A protein surface that mixes charged and nonpolar side chains across strands and loops poses a difficult chemical problem. A binder must cover the nonpolar patches while finding partners for the polar groups it strips of water. Our target is the bacterial UPF0102 protein HY575_02460, and our binder is a nanobody of 114 residues, with binding loops CDR1, CDR2 and CDR3.

Target sequence: MSRRQEVAVAGEAAARAFLEARGLRVLASRFRALRGEIDLVAREGSTVVFVEVKTRRTATFGPPEGAVRAPKQRQIAKVAEAFLSASGLRGAPCRFDVVAVDLAAHPARVTWIRDAFPAEGLPLL

Starting nanobody: QVQLVESGGGLVQAEGSLRLSCLVSGDLFSDHSTGWYRQAPGKQREFVARINSVGSTWYADSVRGRFTISKDNSKKTLYLQMGSLQPEDTAVYYCRLSAARVYWGQGTQVTVSS

Modelled complex:
Amino acid sequence: MSRRQEVAVAGEAAARAFLEARGLRVLASRFRALRGEIDLVAREGSTVVFVEVKTRRTATFGPPEGAVRAPKQRQIAKVAEAFLSASGLRGAPCRFDVVAVDLAAHPARVTWIRDAFPAEGLPLL
Amino acid sequence: QVQLVESGGGLVQAEGSLRLSCLVSGDLFSDHSTGWYRQAPGKQREFVARINSVGSTWYADSVRGRFTISKDNSKKTLYLQMGSLQPEDTAVYYCRLSAARVYWGQGTQVTVSS
Repeated sequence: MSRRQEVAVAGEAAARAFLEARGLRVLASRFRALRGEIDLVAREGSTVVFVEVKTRRTATFGPPEGAVRAPKQRQIAKVAEAFLSASGLRGAPCRFDVVAVDLAAHPARVTWIRDAFPAEGLPLL
Repeated sequence: QVQLVESGGGLVQAEGSLRLSCLVSGDLFSDHSTGWYRQAPGKQREFVARINSVGSTWYADSVRGRFTISKDNSKKTLYLQMGSLQPEDTAVYYCRLSAARVYWGQGTQVTVSS
């Protein structure tokens, strides 16, 4: 496992623990479809939450920011649609979150940006 | 307990402007995404604009450049500044807050005459 893979695994584990501590139920990790991947899929109440985890290991100025560029947003939305179809959850309310993990902090600093980008091509809600 | 109350709708001539407001009761406003949706007669409710807890904004293509979403956390109020209004913008406009569950306002009617 490369160092970059180790950082990604640690970041995803921190994000999962963070979300579970806040009452979300993780439904899938690293869900793959259509040549894309979603880092975490969770449920908060009736809402399916698709999570992009952004991890850094080196402190920089300011907090970690979770911007997801438009091509990645479109890829995530397509994979999310595949998840909803495969899971029998079509029509469920959904949203896309970012969890930014700063592993340079001790303990690791986690920033949760709910509804970080719109659900292009998915059902409303 | 969360309630959303829209105001500011009405009748306006084409190319005119309106500003919608949505007052959000409760403590969920500042940390959650909020937005505007609209529904014209016989059509599905559609996304108009959204703003998240860090101030990032998104717009439907049909309103980009004409509408501006903003919020004031101290007043717990979401705004939609609508400019260059066209008859196709006629709809009931709804405020939405996305949390563990989705909350909707009652809606406010916007009518754009030609």

All structures and effects on binding here are a computational model's estimates, presumably reasonable but never measured. Residues are numbered sequentially along each chain, without an antibody numbering scheme. Each trial edits the current lead, the best design so far.

Trial 1 combines S33->T in CDR1 with A100->S in CDR3, and the variant's predicted engagement with the target fades. One edit adds a methyl group and the other a hydroxyl. The model cannot place either the starting design or this variant reliably on the target, so no contacts explain the loss. The starting design remains the current lead.

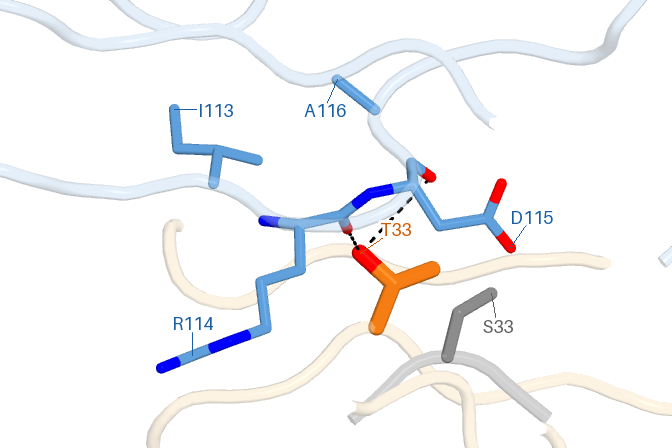
The binder's S33->T edit near target I113, R114, D115 and A116, with the old side chain gray, the new one orange and target residues blue. In every panel, a dashed line is a polar contact in that particular model; the text counts only contacts that most of the models share.

Trial 2 makes W58->F in CDR2 and S98->L in CDR3. Against the current lead, the variant wins on predicted affinity, and both edits are carried forward. A well-defined complex now appears, in which binder F58 rests against target F117 and P118, and binder L98 lies against target R95. An aromatic ring suits the phenylalanine and proline rings, while leucine can cover the hydrocarbon stretch of an arginine. Either edit could be responsible for the gain.

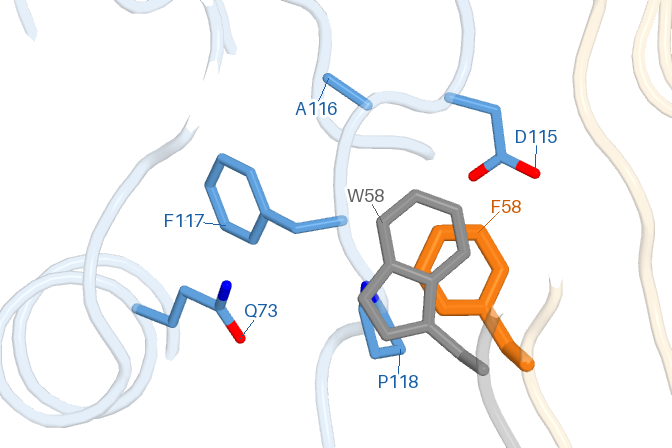
The binder's W58->F edit, with target Q73, D115, A116, F117 and P118.

Trial 3 tests A100->S alone, and the computed verdict is inconsequential. With either residue, binder position 100 packs against target E44 and hydrogen bonds through its backbone to target S46 and T47. Alanine and serine offer the same backbone groups, which probably explains the tie. The current lead keeps A100.

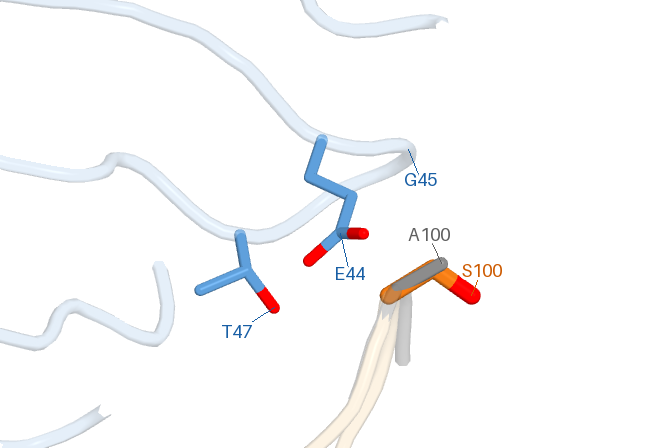
The binder's A100->S edit, with target E44, G45 and T47.

Trial 4 makes H32->I in CDR1. Per the model, this probably lowers affinity sharply. Binder H32 lies against target R114, whereas the isoleucine variant has no dependable placement. A flat, polar ring may fit beside arginine in a way that a branched aliphatic group cannot. The edit is dropped.

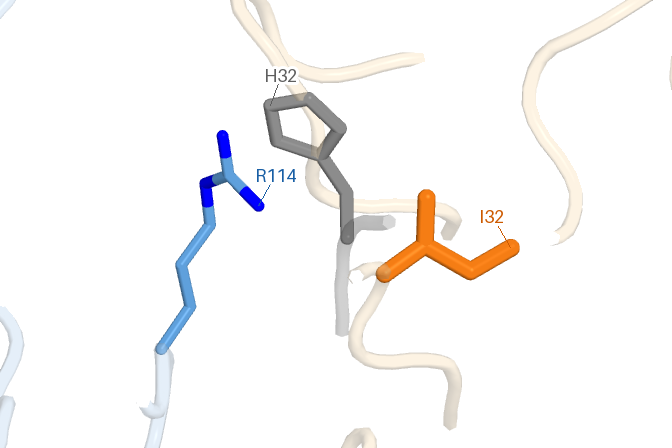
The binder's H32->I edit, with target R114.

Trial 5, V54->I in CDR2, basically pushes predicted binding nowhere. Both valine and isoleucine touch target I113, an ordinary pairing of aliphatic side chains. The extra carbon seems to be accommodated without adding anything useful, and the current lead keeps V54.

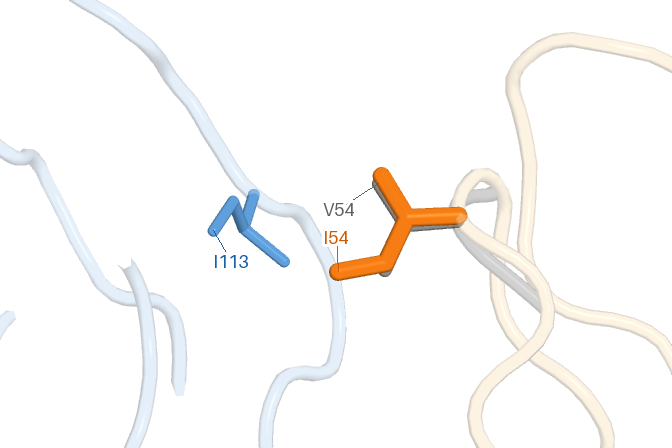
The binder's V54->I edit, with target I113.

Trial 6 introduces H32->W in CDR1 and N52->Y in CDR2, and the binder is now expected to bind far less readily. In the current lead, H32 meets target R114, while N52 packs against target D115 and hydrogen bonds to its backbone. The variant cannot be positioned with confidence. The larger rings may crowd these adjacent target residues, but we cannot divide the blame, and neither edit is kept.

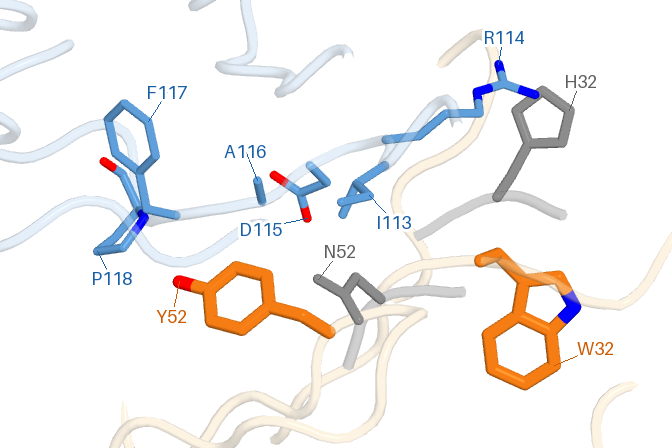
The binder's N52->Y and H32->W edits, with the target segment from I113 to P118.

Trial 7 pairs F58->I with A100->L, and modelled engagement fades greatly. No reliable complex remains to inspect. Isoleucine removes the aromatic face that meets target F117 and P118, while leucine adds bulk where the binder's backbone approaches target S46 and T47. Either could upset the fit, and both are discarded.

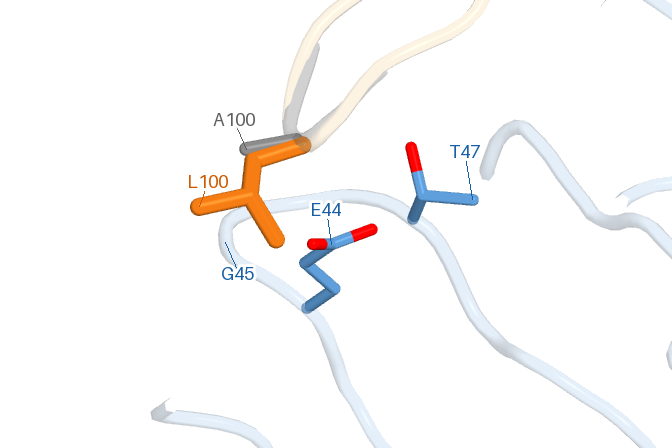
The binder's A100->L edit laid onto the earlier design's pose, with target E44, G45 and T47.

Trial 8 makes H32->F together with R50->D in CDR2. Against the current lead, it loses heavily on predicted affinity. Binder R50 forms a salt bridge with target D115, so aspartate would put like charges near each other. Phenylalanine also removes the ring nitrogens of binder H32 beside target R114. Charge repulsion is an attractive explanation, but the variant's placement is uncertain and neither edit is isolated. The current lead stands.

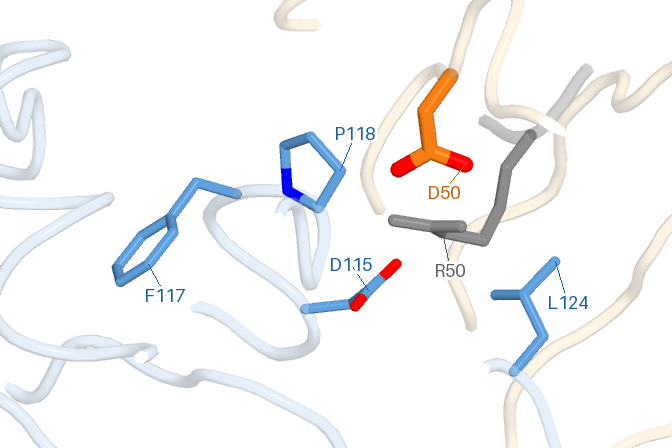
The binder's R50->D edit, with target D115, F117, P118 and L124.

Trial 9 combines N52->H with R96->T in CDR3, and the computed verdict is strongly detrimental. The model finds no convincing arrangement for the variant. In the current lead, R96 only grazes target L124 and L125, whereas N52 hydrogen bonds to the backbone of target D115. Suspicion therefore leans toward the histidine, whose ring may not reproduce the geometry of an amide, though the pair cannot prove it. Neither edit is retained.

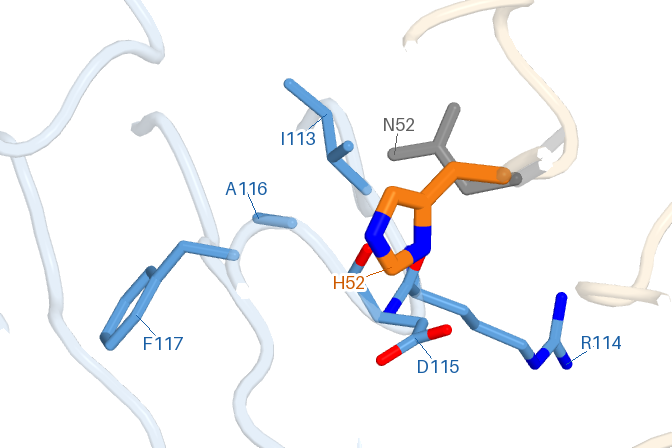
The binder's N52->H edit laid onto the earlier design's pose, with target residues I113 to F117.

Trial 10 makes D31->Y in CDR1, which per the model probably does not alter affinity. Binder position 31 hydrogen bonds to target R114 through its backbone before and after, which may be why such different side chains are interchangeable. Elsewhere, binder Y37 gains contact with target L124, without evident benefit. The current lead keeps D31.

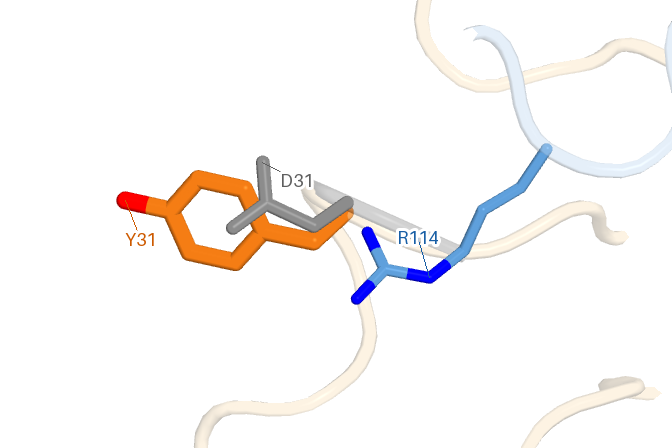
The binder's D31->Y edit, with target R114.

Trial 11 brings R50->G and S53->Y into CDR2, pushing predicted binding steeply downward. Glycine removes the salt bridge to target D115 and makes the backbone more flexible. Tyrosine puts a large ring where binder S53 only brushes target R114. With no trustworthy structure for the variant, lost attraction and added crowding both remain possible. Both edits are dropped.

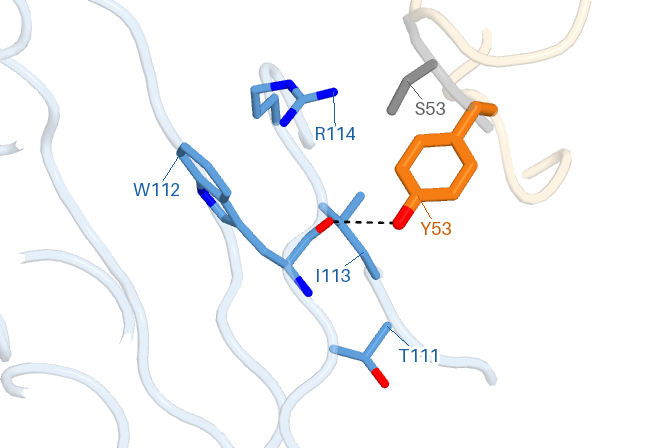
The binder's S53->Y edit, with target T111, W112, I113 and R114.

Trial 12 places L98->I and A99->P in CDR3, and the binder is now predicted to bind much less readily. In the current lead, L98 lies against target R95 and the backbone of A99 hydrogen bonds to target T47. Isoleucine moves the side-chain branch closer to the backbone, and proline restricts the backbone and removes its amide hydrogen. Either might explain why the variant has no well-defined position on the target. Neither is kept.

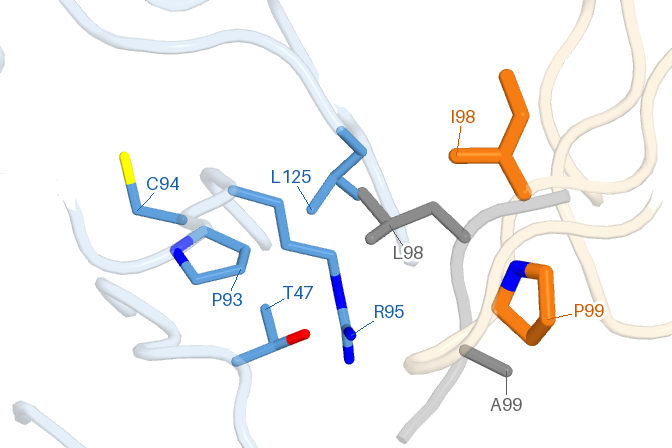
The binder's L98->I and A99->P edits, with target T47, P93, C94, R95 and L125.

Trial 13 combines F58->W with A100->S, and modelled engagement intensifies. Binder W58 keeps the contacts with target F117 and P118 and also reaches target A116, while binder S100 makes the same contacts as alanine. Since A100->S alone is neutral in trial 3, the broader ring is the likelier source of the gain, although the edits could cooperate. Both enter the current lead. Notice that tryptophan is the starting residue, which suggests that the gain in trial 2 owes more to S98->L than to its companion.

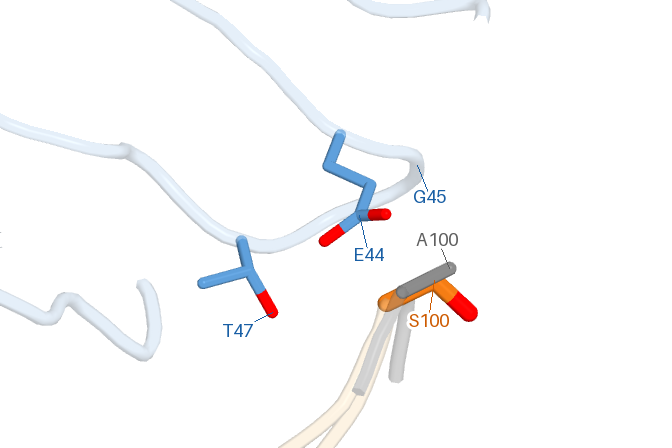
The binder's A100->S edit, shown beside target E44, G45 and T47.

Trial 14 makes H32->Y. Against the current lead, the variant wins on predicted affinity by a wide margin. Histidine only packs against target R114, whereas tyrosine packs against and hydrogen bonds to both R114 and E44 of the target. Tyrosine keeps a flat ring and extends a hydroxyl that can donate and accept hydrogen bonds, plausibly suiting a spot between an acidic and a basic residue. This edit is isolated, so it earns the credit, and it is carried forward.

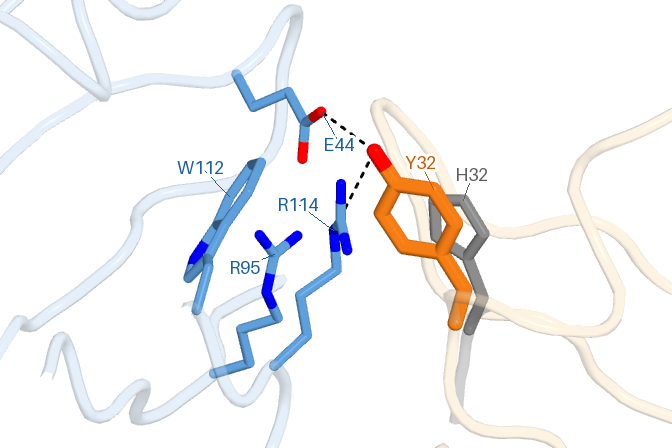
The binder's H32->Y edit, with target E44, R95, W112 and R114.

Trial 15 tests R101->K in CDR3, and the model judges it inconsequential. Both side chains are positive, and both residues make only glancing contact with target S46 and T47, so little changes locally. A new hydrogen bond from binder R96 to the backbone of target L125 brings no clear advantage. The current lead keeps R101.

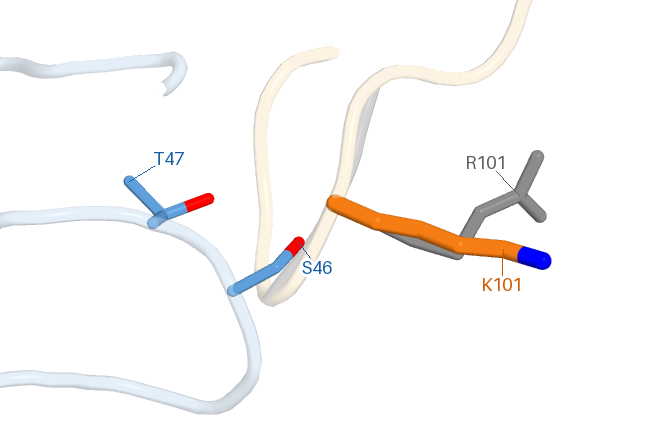
The binder's R101->K edit, with target S46 and T47.

Trial 16 pairs S33->H with V54->L, which per the model probably lowers affinity severely. Binder S33 sits against target D115 and hydrogen bonds to it, and binder V54 touches target I113. The variant cannot be placed reliably. Histidine may be too large for the space that serine fills. The tolerance of isoleucine at position 54 also points toward position 33, but leucine has a different shape and cannot be cleared. Both edits are discarded.

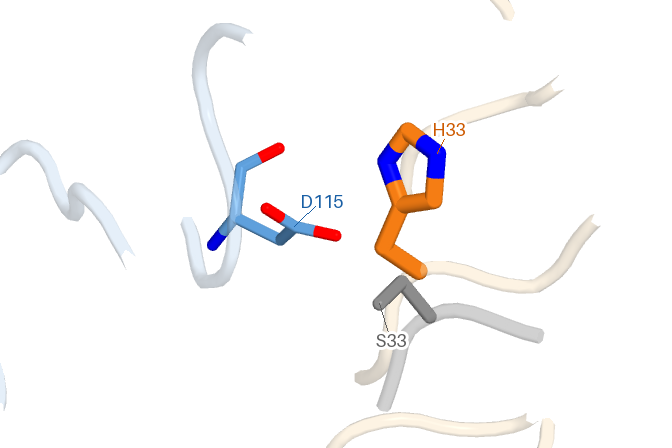
The binder's S33->H edit, with target D115.

Trial 17 makes R50->T along with V102->Y in CDR3, pushing predicted binding downward. Here the variant's contacts can be inspected. Binder T50 has no persistent contact with the target, so the salt bridge to target D115 is gone, while Y102 rests on target P93 as valine does. The lost charge pair is the likelier cause, consistent with the other variants lacking R50, though each carries a second edit. The current lead is unchanged.

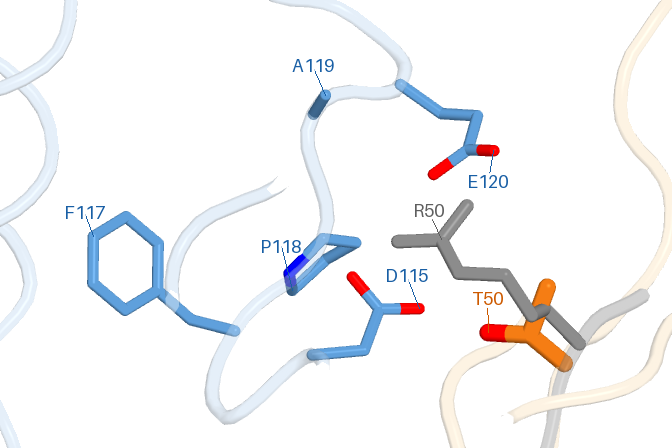
The binder's R50->T edit, with target D115, F117, P118, A119 and E120.

Trial 18 introduces Y32->E and S100->P, and the binder is now expected to bind far less readily. Glutamate removes the ring beside target R114 and brings negative charge toward target E44. Proline removes an amide hydrogen where the binder's backbone pairs with target S46 and T47. Either could account for the absence of a credible complex, and neither is kept.

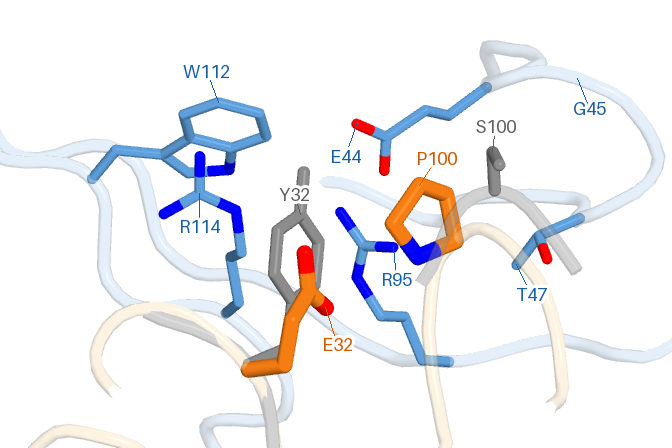
The binder's S100->P and Y32->E edits laid onto the earlier design's pose, with target E44, G45, T47, R95, W112 and R114.

The best design overall is the one from trial 14, which differs from the start by H32->Y, S98->L and A100->S. Its predicted binding is far better than that of the starting nanobody, and its interface is modelled with confidence.

Final nanobody: QVQLVESGGGLVQAEGSLRLSCLVSGDLFSDYSTGWYRQAPGKQREFVARINSVGSTWYADSVRGRFTISKDNSKKTLYLQMGSLQPEDTAVYYCRLLASRVYWGQGTQVTVSS

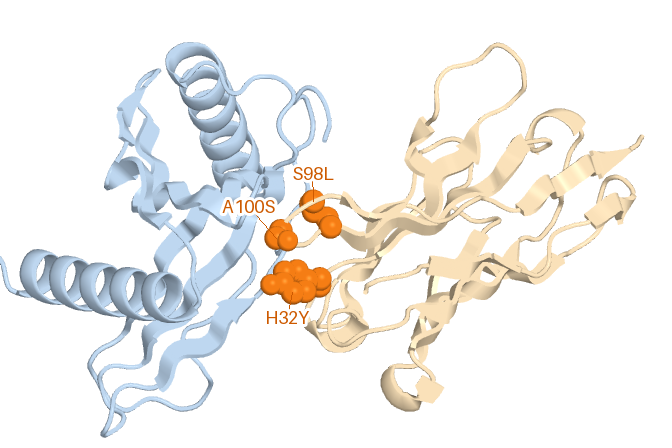
The whole final complex, with the target pale blue, the binder pale orange and the side chains that differ from the start as orange spheres.

What does this target want from a binder? The predictions most clearly favor tyrosine at binder position 32, where a ring with a polar tip engages target E44 and R114. Around target D115, they favor the binder's positive R50 and compact hydrogen-bonding S33 and N52. For packing, they favor a broad aromatic at 58 against target A116, F117 and P118, leucine at 98 against target R95, and valine or isoleucine at 54 against target I113, with the binder's V102 covering target P93. Binder positions 99 and 100 bond through their backbones to the target's S46 and T47 segment, and small residues suit them: alanine at 99, and alanine or serine at 100. Binder positions 31 and 101 tolerate the replacements tried.

The predictions argue directly against isoleucine at binder position 32. With less certainty, because the evidence comes from paired edits, they also argue against negative charge at 32 or 50, loss of the arginine at 50, bulky side chains at 33, 52, 53 or 100, and proline at 99 or 100.